User: The target is serine acetyltransferase: MVRDYDPSVTSNLQVILTYSGLHAVWFYRLSHKLWKRKLHLAAQCISQFARVWTGVEIHPAAKIGKRLLIDHGTGVIIGETAIIGDDVVIYQGVTLGGVDNQPGRRHPRIGNKVFIGAGAAVLGAITVGDGAKVGALALVLKDVPAEHTAVGNPARFIPPKNR

The starting minibinder is: DERELMEEAVELFANAIDEELMALVMEAMREIWEAVDSVDEGDDEELNEKVVKIFRKLKKRIEKIIARRANQ

Here is the predicted structure of the unmutated complex.
Amino acid sequence: MVRDYDPSVTSNLQVILTYSGLHAVWFYRLSHKLWKRKLHLAAQCISQFARVWTGVEIHPAAKIGKRLLIDHGTGVIIGETAIIGDDVVIYQGVTLGGVDNQPGRRHPRIGNKVFIGAGAAVLGAITVGDGAKVGALALVLKDVPAEHTAVGNPARFIPPKNR
Amino acid sequence: DERELMEEAVELFANAIDEELMALVMEAMREIWEAVDSVDEGDDEELNEKVVKIFRKLKKRIEKIIARRANQ
Repeated sequence: MVRDYDPSVTSNLQVILTYSGLHAVWFYRLSHKLWKRKLHLAAQCISQFARVWTGVEIHPAAKIGKRLLIDHGTGVIIGETAIIGDDVVIYQGVTLGGVDNQPGRRHPRIGNKVFIGAGAAVLGAITVGDGAKVGALALVLKDVPAEHTAVGNPARFIPPKNR
Repeated sequence: DERELMEEAVELFANAIDEELMALVMEAMREIWEAVDSVDEGDDEELNEKVVKIFRKLKKRIEKIIARRANQ
């Protein structure tokens, strides 16, 4: 255990405990547990409380892998049928939403190790491939190939440099 | 019932968000987490009963805080 001379070390611990993105994911994990146990109202109430507290709206039914990082949190919306892999980073204002009311999956599938920049919208039952990057404020309406970078509104896809 | 209790707790909290009330909410959420872990899958009725009890306790504690503050 490291002894620090700077009060900011204690302040950093407090910041981690109040970090809205960490709270949002924790509330989601709880609401998802209740959702799977068929306590849908309780799950949705917890999700709505989390939205008020953190600014992040994650539907309890969403399927989210390990180590999701929501950075700066405010304004993130993750829809009911969204699927997110492991090691994903999502910045503030990102929407993983639907474009219609079709039954079944109508929200995006996000692969592993995907980065989604601030304010981007990824809409519809599309797939963002493993290792892809979505640029800030991009509007993604079509599948993004693995390791490609989606930029712009509507997004264009830029292949990785070595591929 | 479960729905009414949940809606009442959320309304009370939304109108009085602060550090003291948040600490009570976080304690309740940890208790719910523990209840989910302690009740076997398929025993959803038992889990529901535990969750309702936790929310009732939370509601009462919040009401006490609001009443105490109204008298200060």

Where do they meet?

Expert: The binder's three helices cover a mostly hydrophobic, helical patch that includes target W26, F27, L30, L34, I46, F49 and W53, alongside the positively charged K33 and R37. Every structure and outcome here is computed, and none is measured.

User: Would F13->Q with L47->R change the predicted binding?

Expert: Yes, it weakens relative to the start, which remains the reference, meaning the best design so far. Binder F13 rests on target F49, and binder L47 on target R37 and L39, but the candidate has no reliable pose. Polar replacements probably spoil this packing, though neither swap can be singled out.

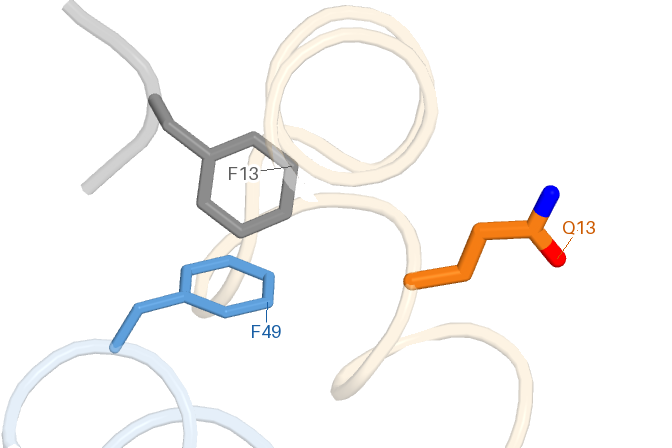
F13->Q laid onto the earlier pose, with the old side chain gray, the new one orange and target F49 blue. Throughout, dashed lines are the polar contacts of just the one model drawn; a bond that most other predictions lack is treated as absent in the text.

User: Is M22->V expected to increase affinity?

Expert: No, a decrease is expected. Binder M22, in helix 2, lies against target F49 and W53, and with valine the binder cannot be placed confidently. A short, branched side chain may lack the reach.

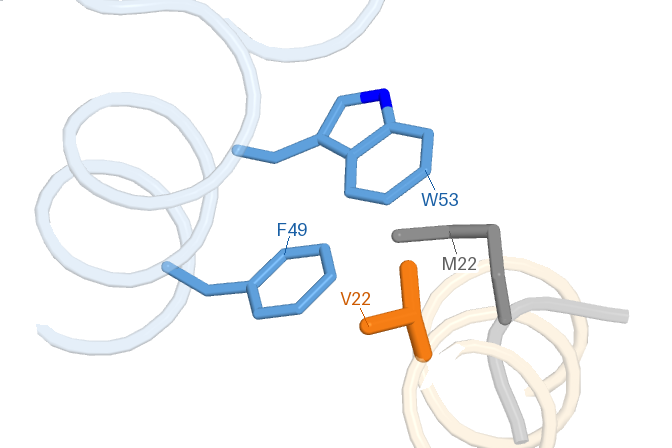
M22->V laid onto the earlier pose, with target F49 and W53.

User: Would I32->Y bind better or worse?

Expert: Worse than the reference, by prediction. Binder I32 nestles against target L30 and L34, whereas the candidate's pose is uncertain. Tyrosine may be too bulky beside those leucines.

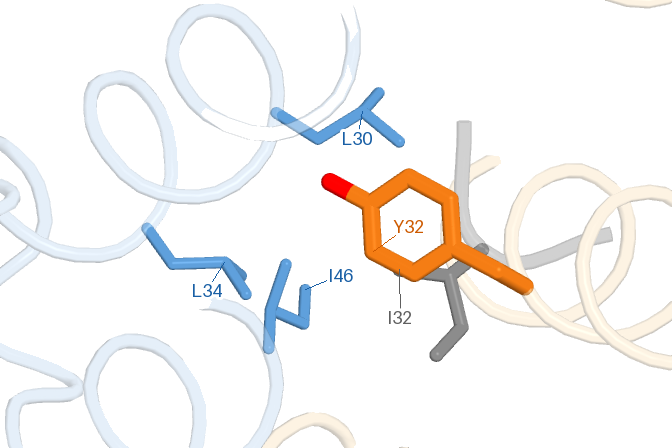
I32->Y with target L30, L34 and I46.

User: Would E19->P make any difference?

Expert: Yes, predicted binding is stronger, and this becomes the reference. Binder E19 has no steady target contact, and proline only grazes target W53. That explains little, though proline might help set the start of helix 2.

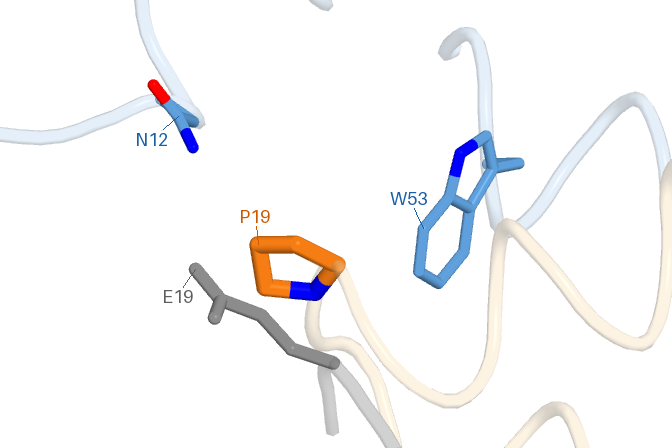
E19->P with target N12 and W53.

User: Should N48->W raise affinity?

Expert: No, essentially no change is expected, so it is not kept. Either side chain meets target L39, but the pose shifts, separating binder R3, M6 and F13 from target L41, A42 and F49, respectively. Any benefit from the larger ring may be offset by those losses.

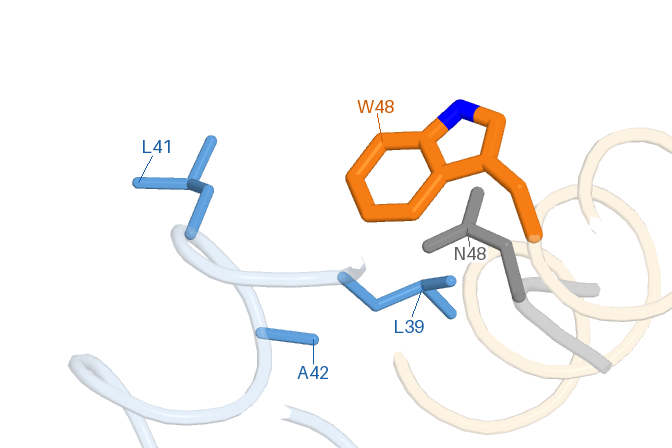
N48->W with target L39, L41 and A42.

User: Is F13->L with L47->Y better or worse?

Expert: Far worse, as modelled. No dependable pose remains to show binder position 13 on target F49, or 47 on target R37 and L39. Removing one ring or adding the other could disrupt the fit, and this pair cannot say which.

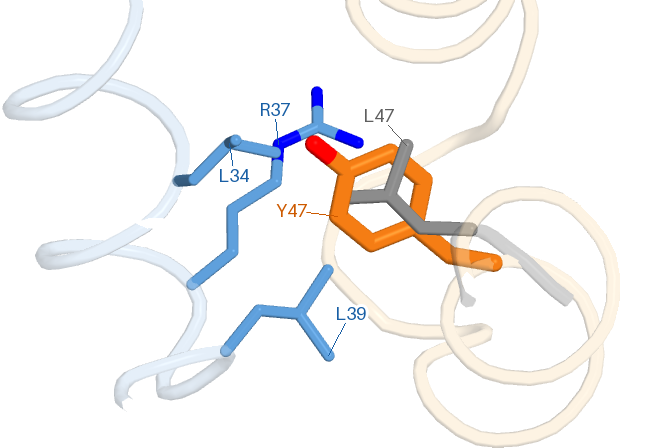
L47->Y with target L34, R37 and L39.

User: Would W33->L bind any differently?

Expert: Yes, more strongly in the prediction, and it is carried forward. Binder W33 spans target W26, R29, L30 and K33, while leucine keeps only the last two. Meanwhile binder V10 gains target Q48, and binder L58 gains target F49, suggesting that less bulk lets the other helices settle closer.

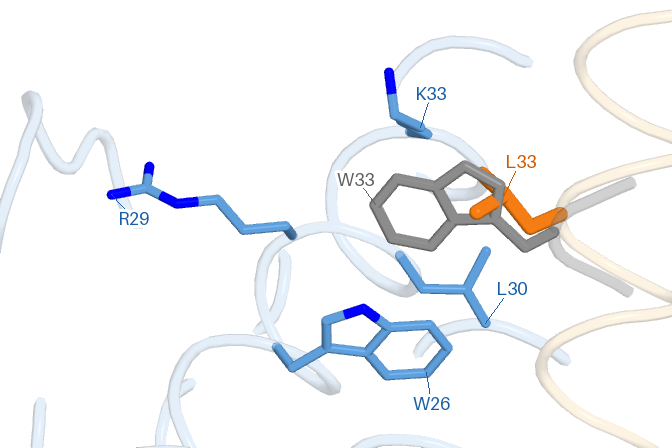
W33->L with target W26, R29, L30 and K33.

User: Is I32->R with L47->N expected to improve affinity?

Expert: No, a large drop is expected. Binder I32 and L47 cover the target's L30, L34, R37 and L39, and the candidate has no trustworthy placement. Charged or polar groups probably suit these leucines poorly, though the swaps' separate effects are unknown.

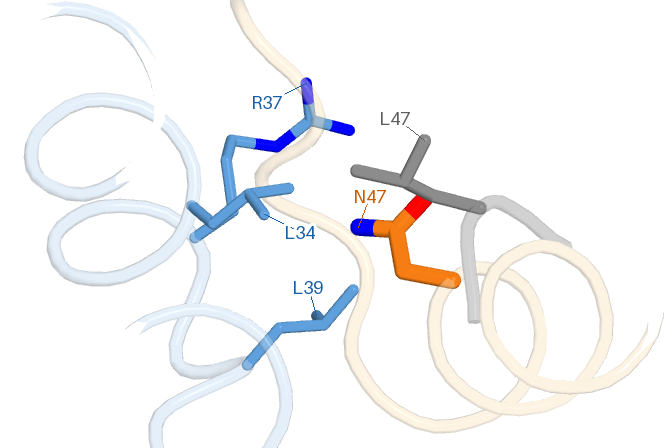
L47->N laid onto the earlier pose, with target L34, R37 and L39.

User: Would L47->E alone do better or worse?

Expert: Predicted binding is far worse, and the pose becomes uncertain. Glutamate might seem a natural partner for target R37, but the leucine it replaces lies against both that arginine and target L39. Nonpolar packing appears to matter more here than opposite charge.

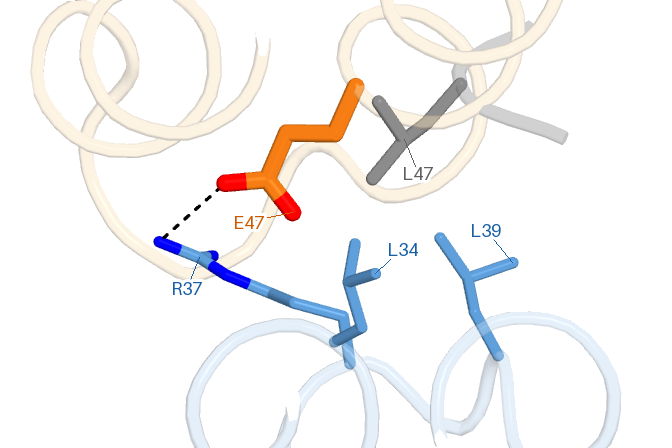
L47->E with target L34, R37 and L39.

User: Would R3->E with V10->I alter binding?

Expert: Yes, it is predicted to be much weaker. Binder R3 leans on target L41, which glutamate hardly reaches. Binder V10 meets target C45, Q48 and F49, while isoleucine holds no steady contact. Binder M6, F13 and A14 also lose contacts, so together the swaps seem to unseat helix 1.

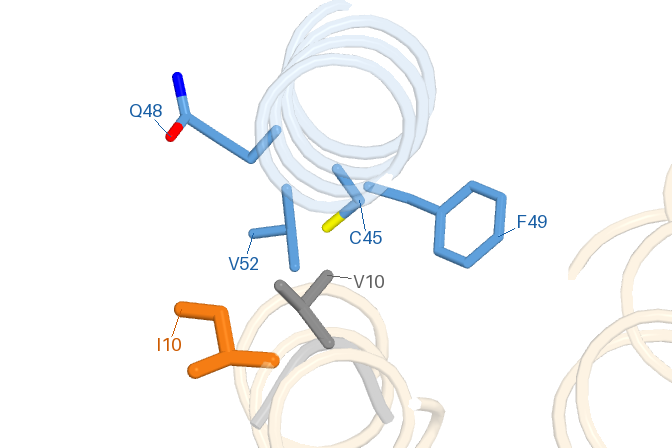
V10->I with target C45, Q48, F49 and V52.

User: Is an increase expected from F13->Y?

Expert: No, expected affinity is about the same, and the reference stays. Binder F13 touches target F49, V52 and W53, but tyrosine moves to target I16. Binder D18 and L21 gain target W53, while binder R3 and M6 leave target L41, apparently an even trade.

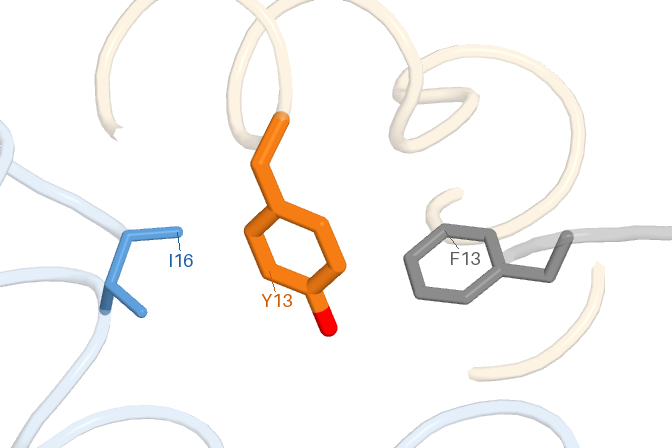
F13->Y with target I16, the old binder laid onto the new pose.

User: Would V25->S bind better or worse?

Expert: Far worse, by prediction. Binder V25 sits against target F27 and F49, whereas serine only brushes the latter, and binder F13 and I17 lose target V52. A small polar group probably leaves those aromatic rings poorly covered.

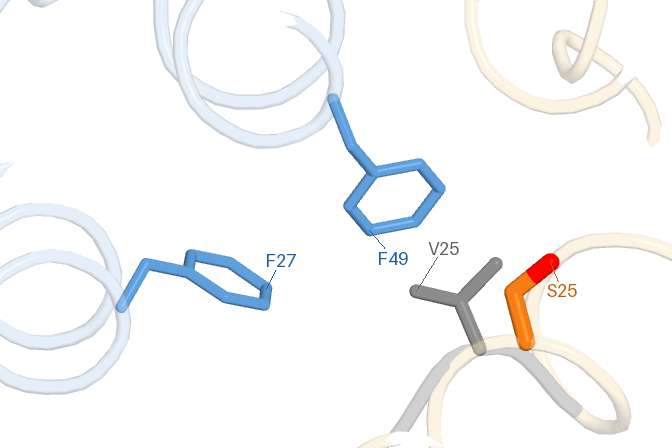
V25->S with target F27 and F49.

User: Does E2->W change anything?

Expert: Yes, modelled binding is much weaker. Binder E2 skims target L41, and tryptophan finds no lasting partner. Binder F55 gains target I46, but binder R3 and M6 lose their hold around target L41 and A42, so the bulk may displace the start of helix 1.

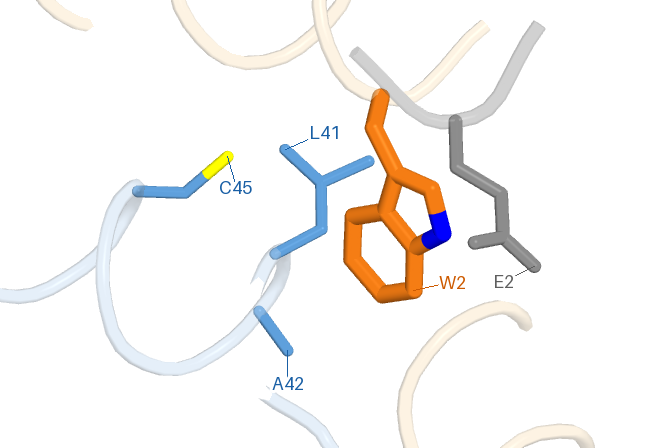
E2->W with target L41, A42 and C45, the old binder laid onto the new pose.

User: Is L33->V expected to raise affinity?

Expert: No, it is expected to stay about level, so leucine remains. Valine keeps target L30 and exchanges target K33 for W26, while binder V36 loses target L34 and a backbone hydrogen bond to target R37. Either modest aliphatic side chain seems acceptable.

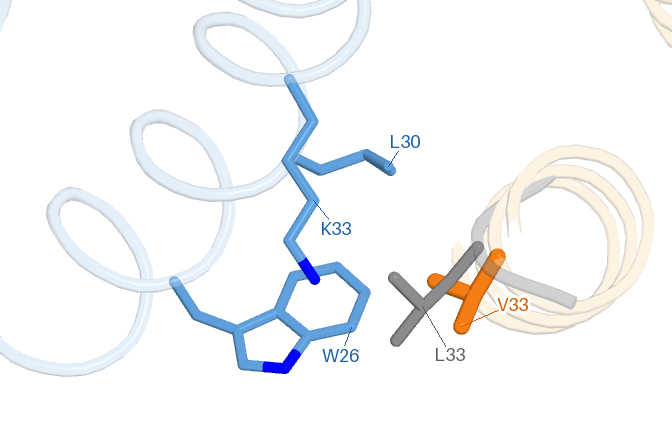
L33->V with target W26, L30 and K33.

User: Would I17->N with D44->V be better or worse?

Expert: Far better in the prediction, and both enter the reference. Binder I17, in a loop, rests on target V52, which asparagine touches only lightly in this candidate. Binder D44 forms a salt bridge with target R37, whereas valine just grazes target R37, K38 and L39. These lighter contacts don't explain the gain, and neither swap can take sole credit.

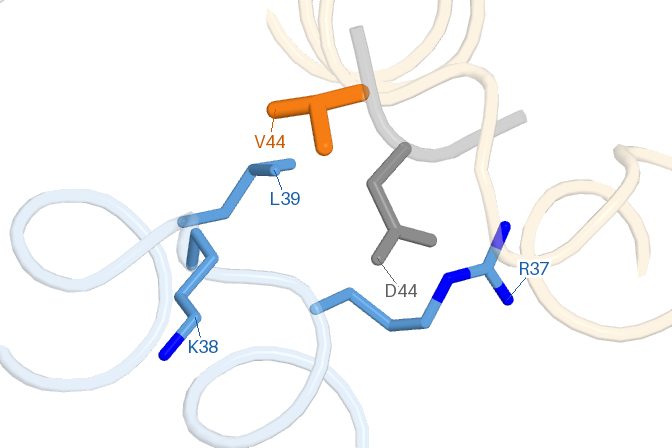
D44->V with target R37, K38 and L39.

User: Would F13->L on its own bind differently?

Expert: Yes, far more weakly, as computed. Of target F49, V52 and W53, leucine retains only F49. Binder M26 also loses target F27, and binder M29 loses target F49. A broad aromatic ring seems necessary to span this surface.

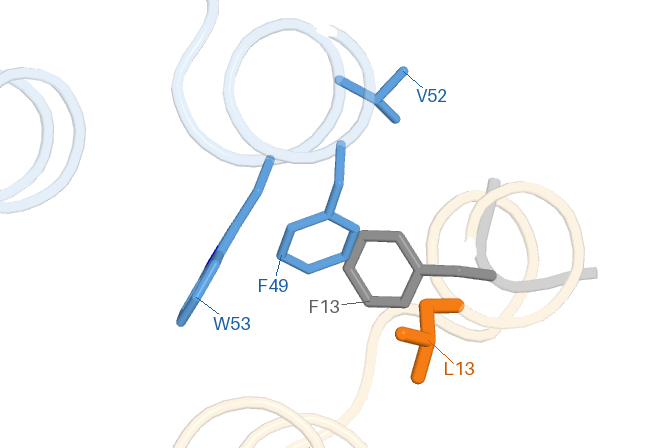
F13->L with target F49, V52 and W53.

User: Is M22->R expected to increase affinity?

Expert: Yes, an increase is expected, making this the reference. Like methionine, arginine lies against target W53, but it also hydrogen-bonds to that residue's backbone, and binder V25 gains the same tryptophan. Its long chain probably supplies the reach valine lacks, with a polar tip as an anchor.

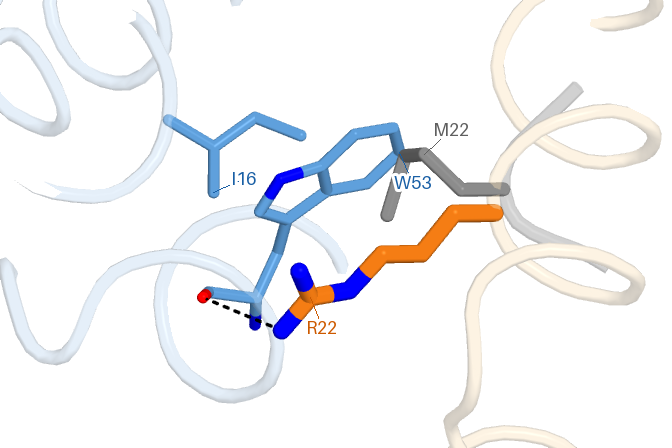
M22->R with target I16 and W53.

User: Would M29->V bind better or worse?

Expert: Far worse, according to the prediction. Binder M29 reaches target W26, F27, L30, I46 and F49, and with valine no convincing pose emerges. Valine is probably too short and rigid to fill this central space.

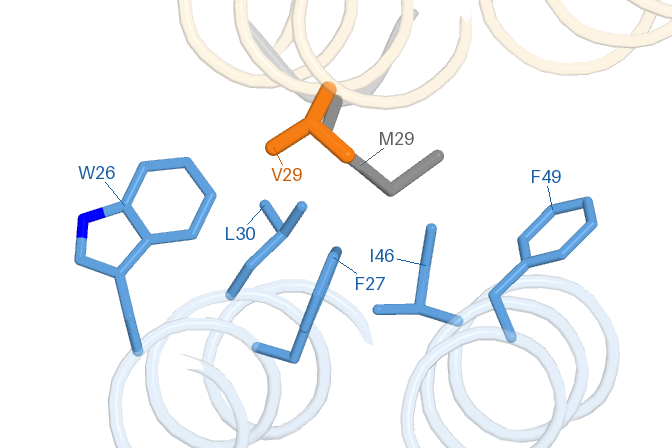
M29->V with target W26, F27, L30, I46 and F49.

User: Which design is best overall?

Expert: The one carrying I17->N, E19->P, M22->R, W33->L and D44->V, which has a confidently modelled interface and is predicted to bind far better than the start.

Its sequence is: DERELMEEAVELFANANDPELRALVMEAMREILEAVDSVDEGDVEELNEKVVKIFRKLKKRIEKIIARRANQ

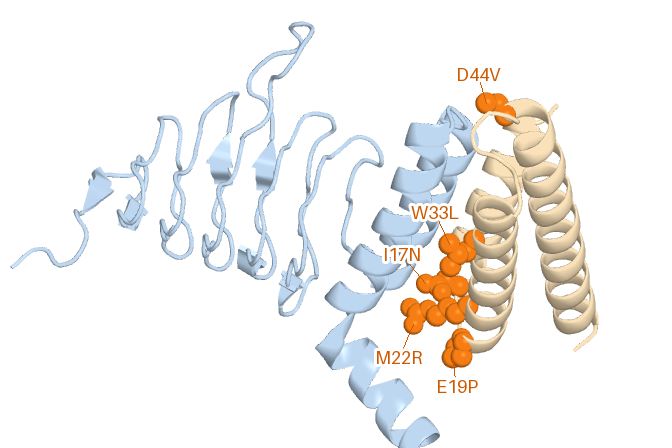
The final complex, with the target pale blue, the binder pale orange and the changed side chains as orange spheres.

User: What does this target want from a binder?

Expert: The predictions favor a hydrophobic core on helix 2, with binder V25, a long, flexible M29 and an aliphatic I32 covering the target around F27, L30, I46 and F49. At binder position 33, leucine is preferred to tryptophan, and valine does about as well. Position 22 favors a long side chain, especially arginine, which can both lie against target W53 and hydrogen-bond to its backbone.

On the flanks, they favor an aromatic residue at binder position 13, with phenylalanine spanning target F49, V52 and W53, and leucine at binder 47 against target R37 and L39. Binder R3, M6 and V10 seat helix 1, while the backbone of binder V36 and V39 to E41 holds target R37 without the original salt bridge. Binder P19 and the pair N17 and V44 are also favored, for unclear reasons.

The predictions argue against shortening binder 22 or 29 to valine, or introducing leucine at 13, serine at 25, tyrosine at 32 or glutamate at 47. They also disfavor loosening helix 1 with E2->W or with R3->E and V10->I together.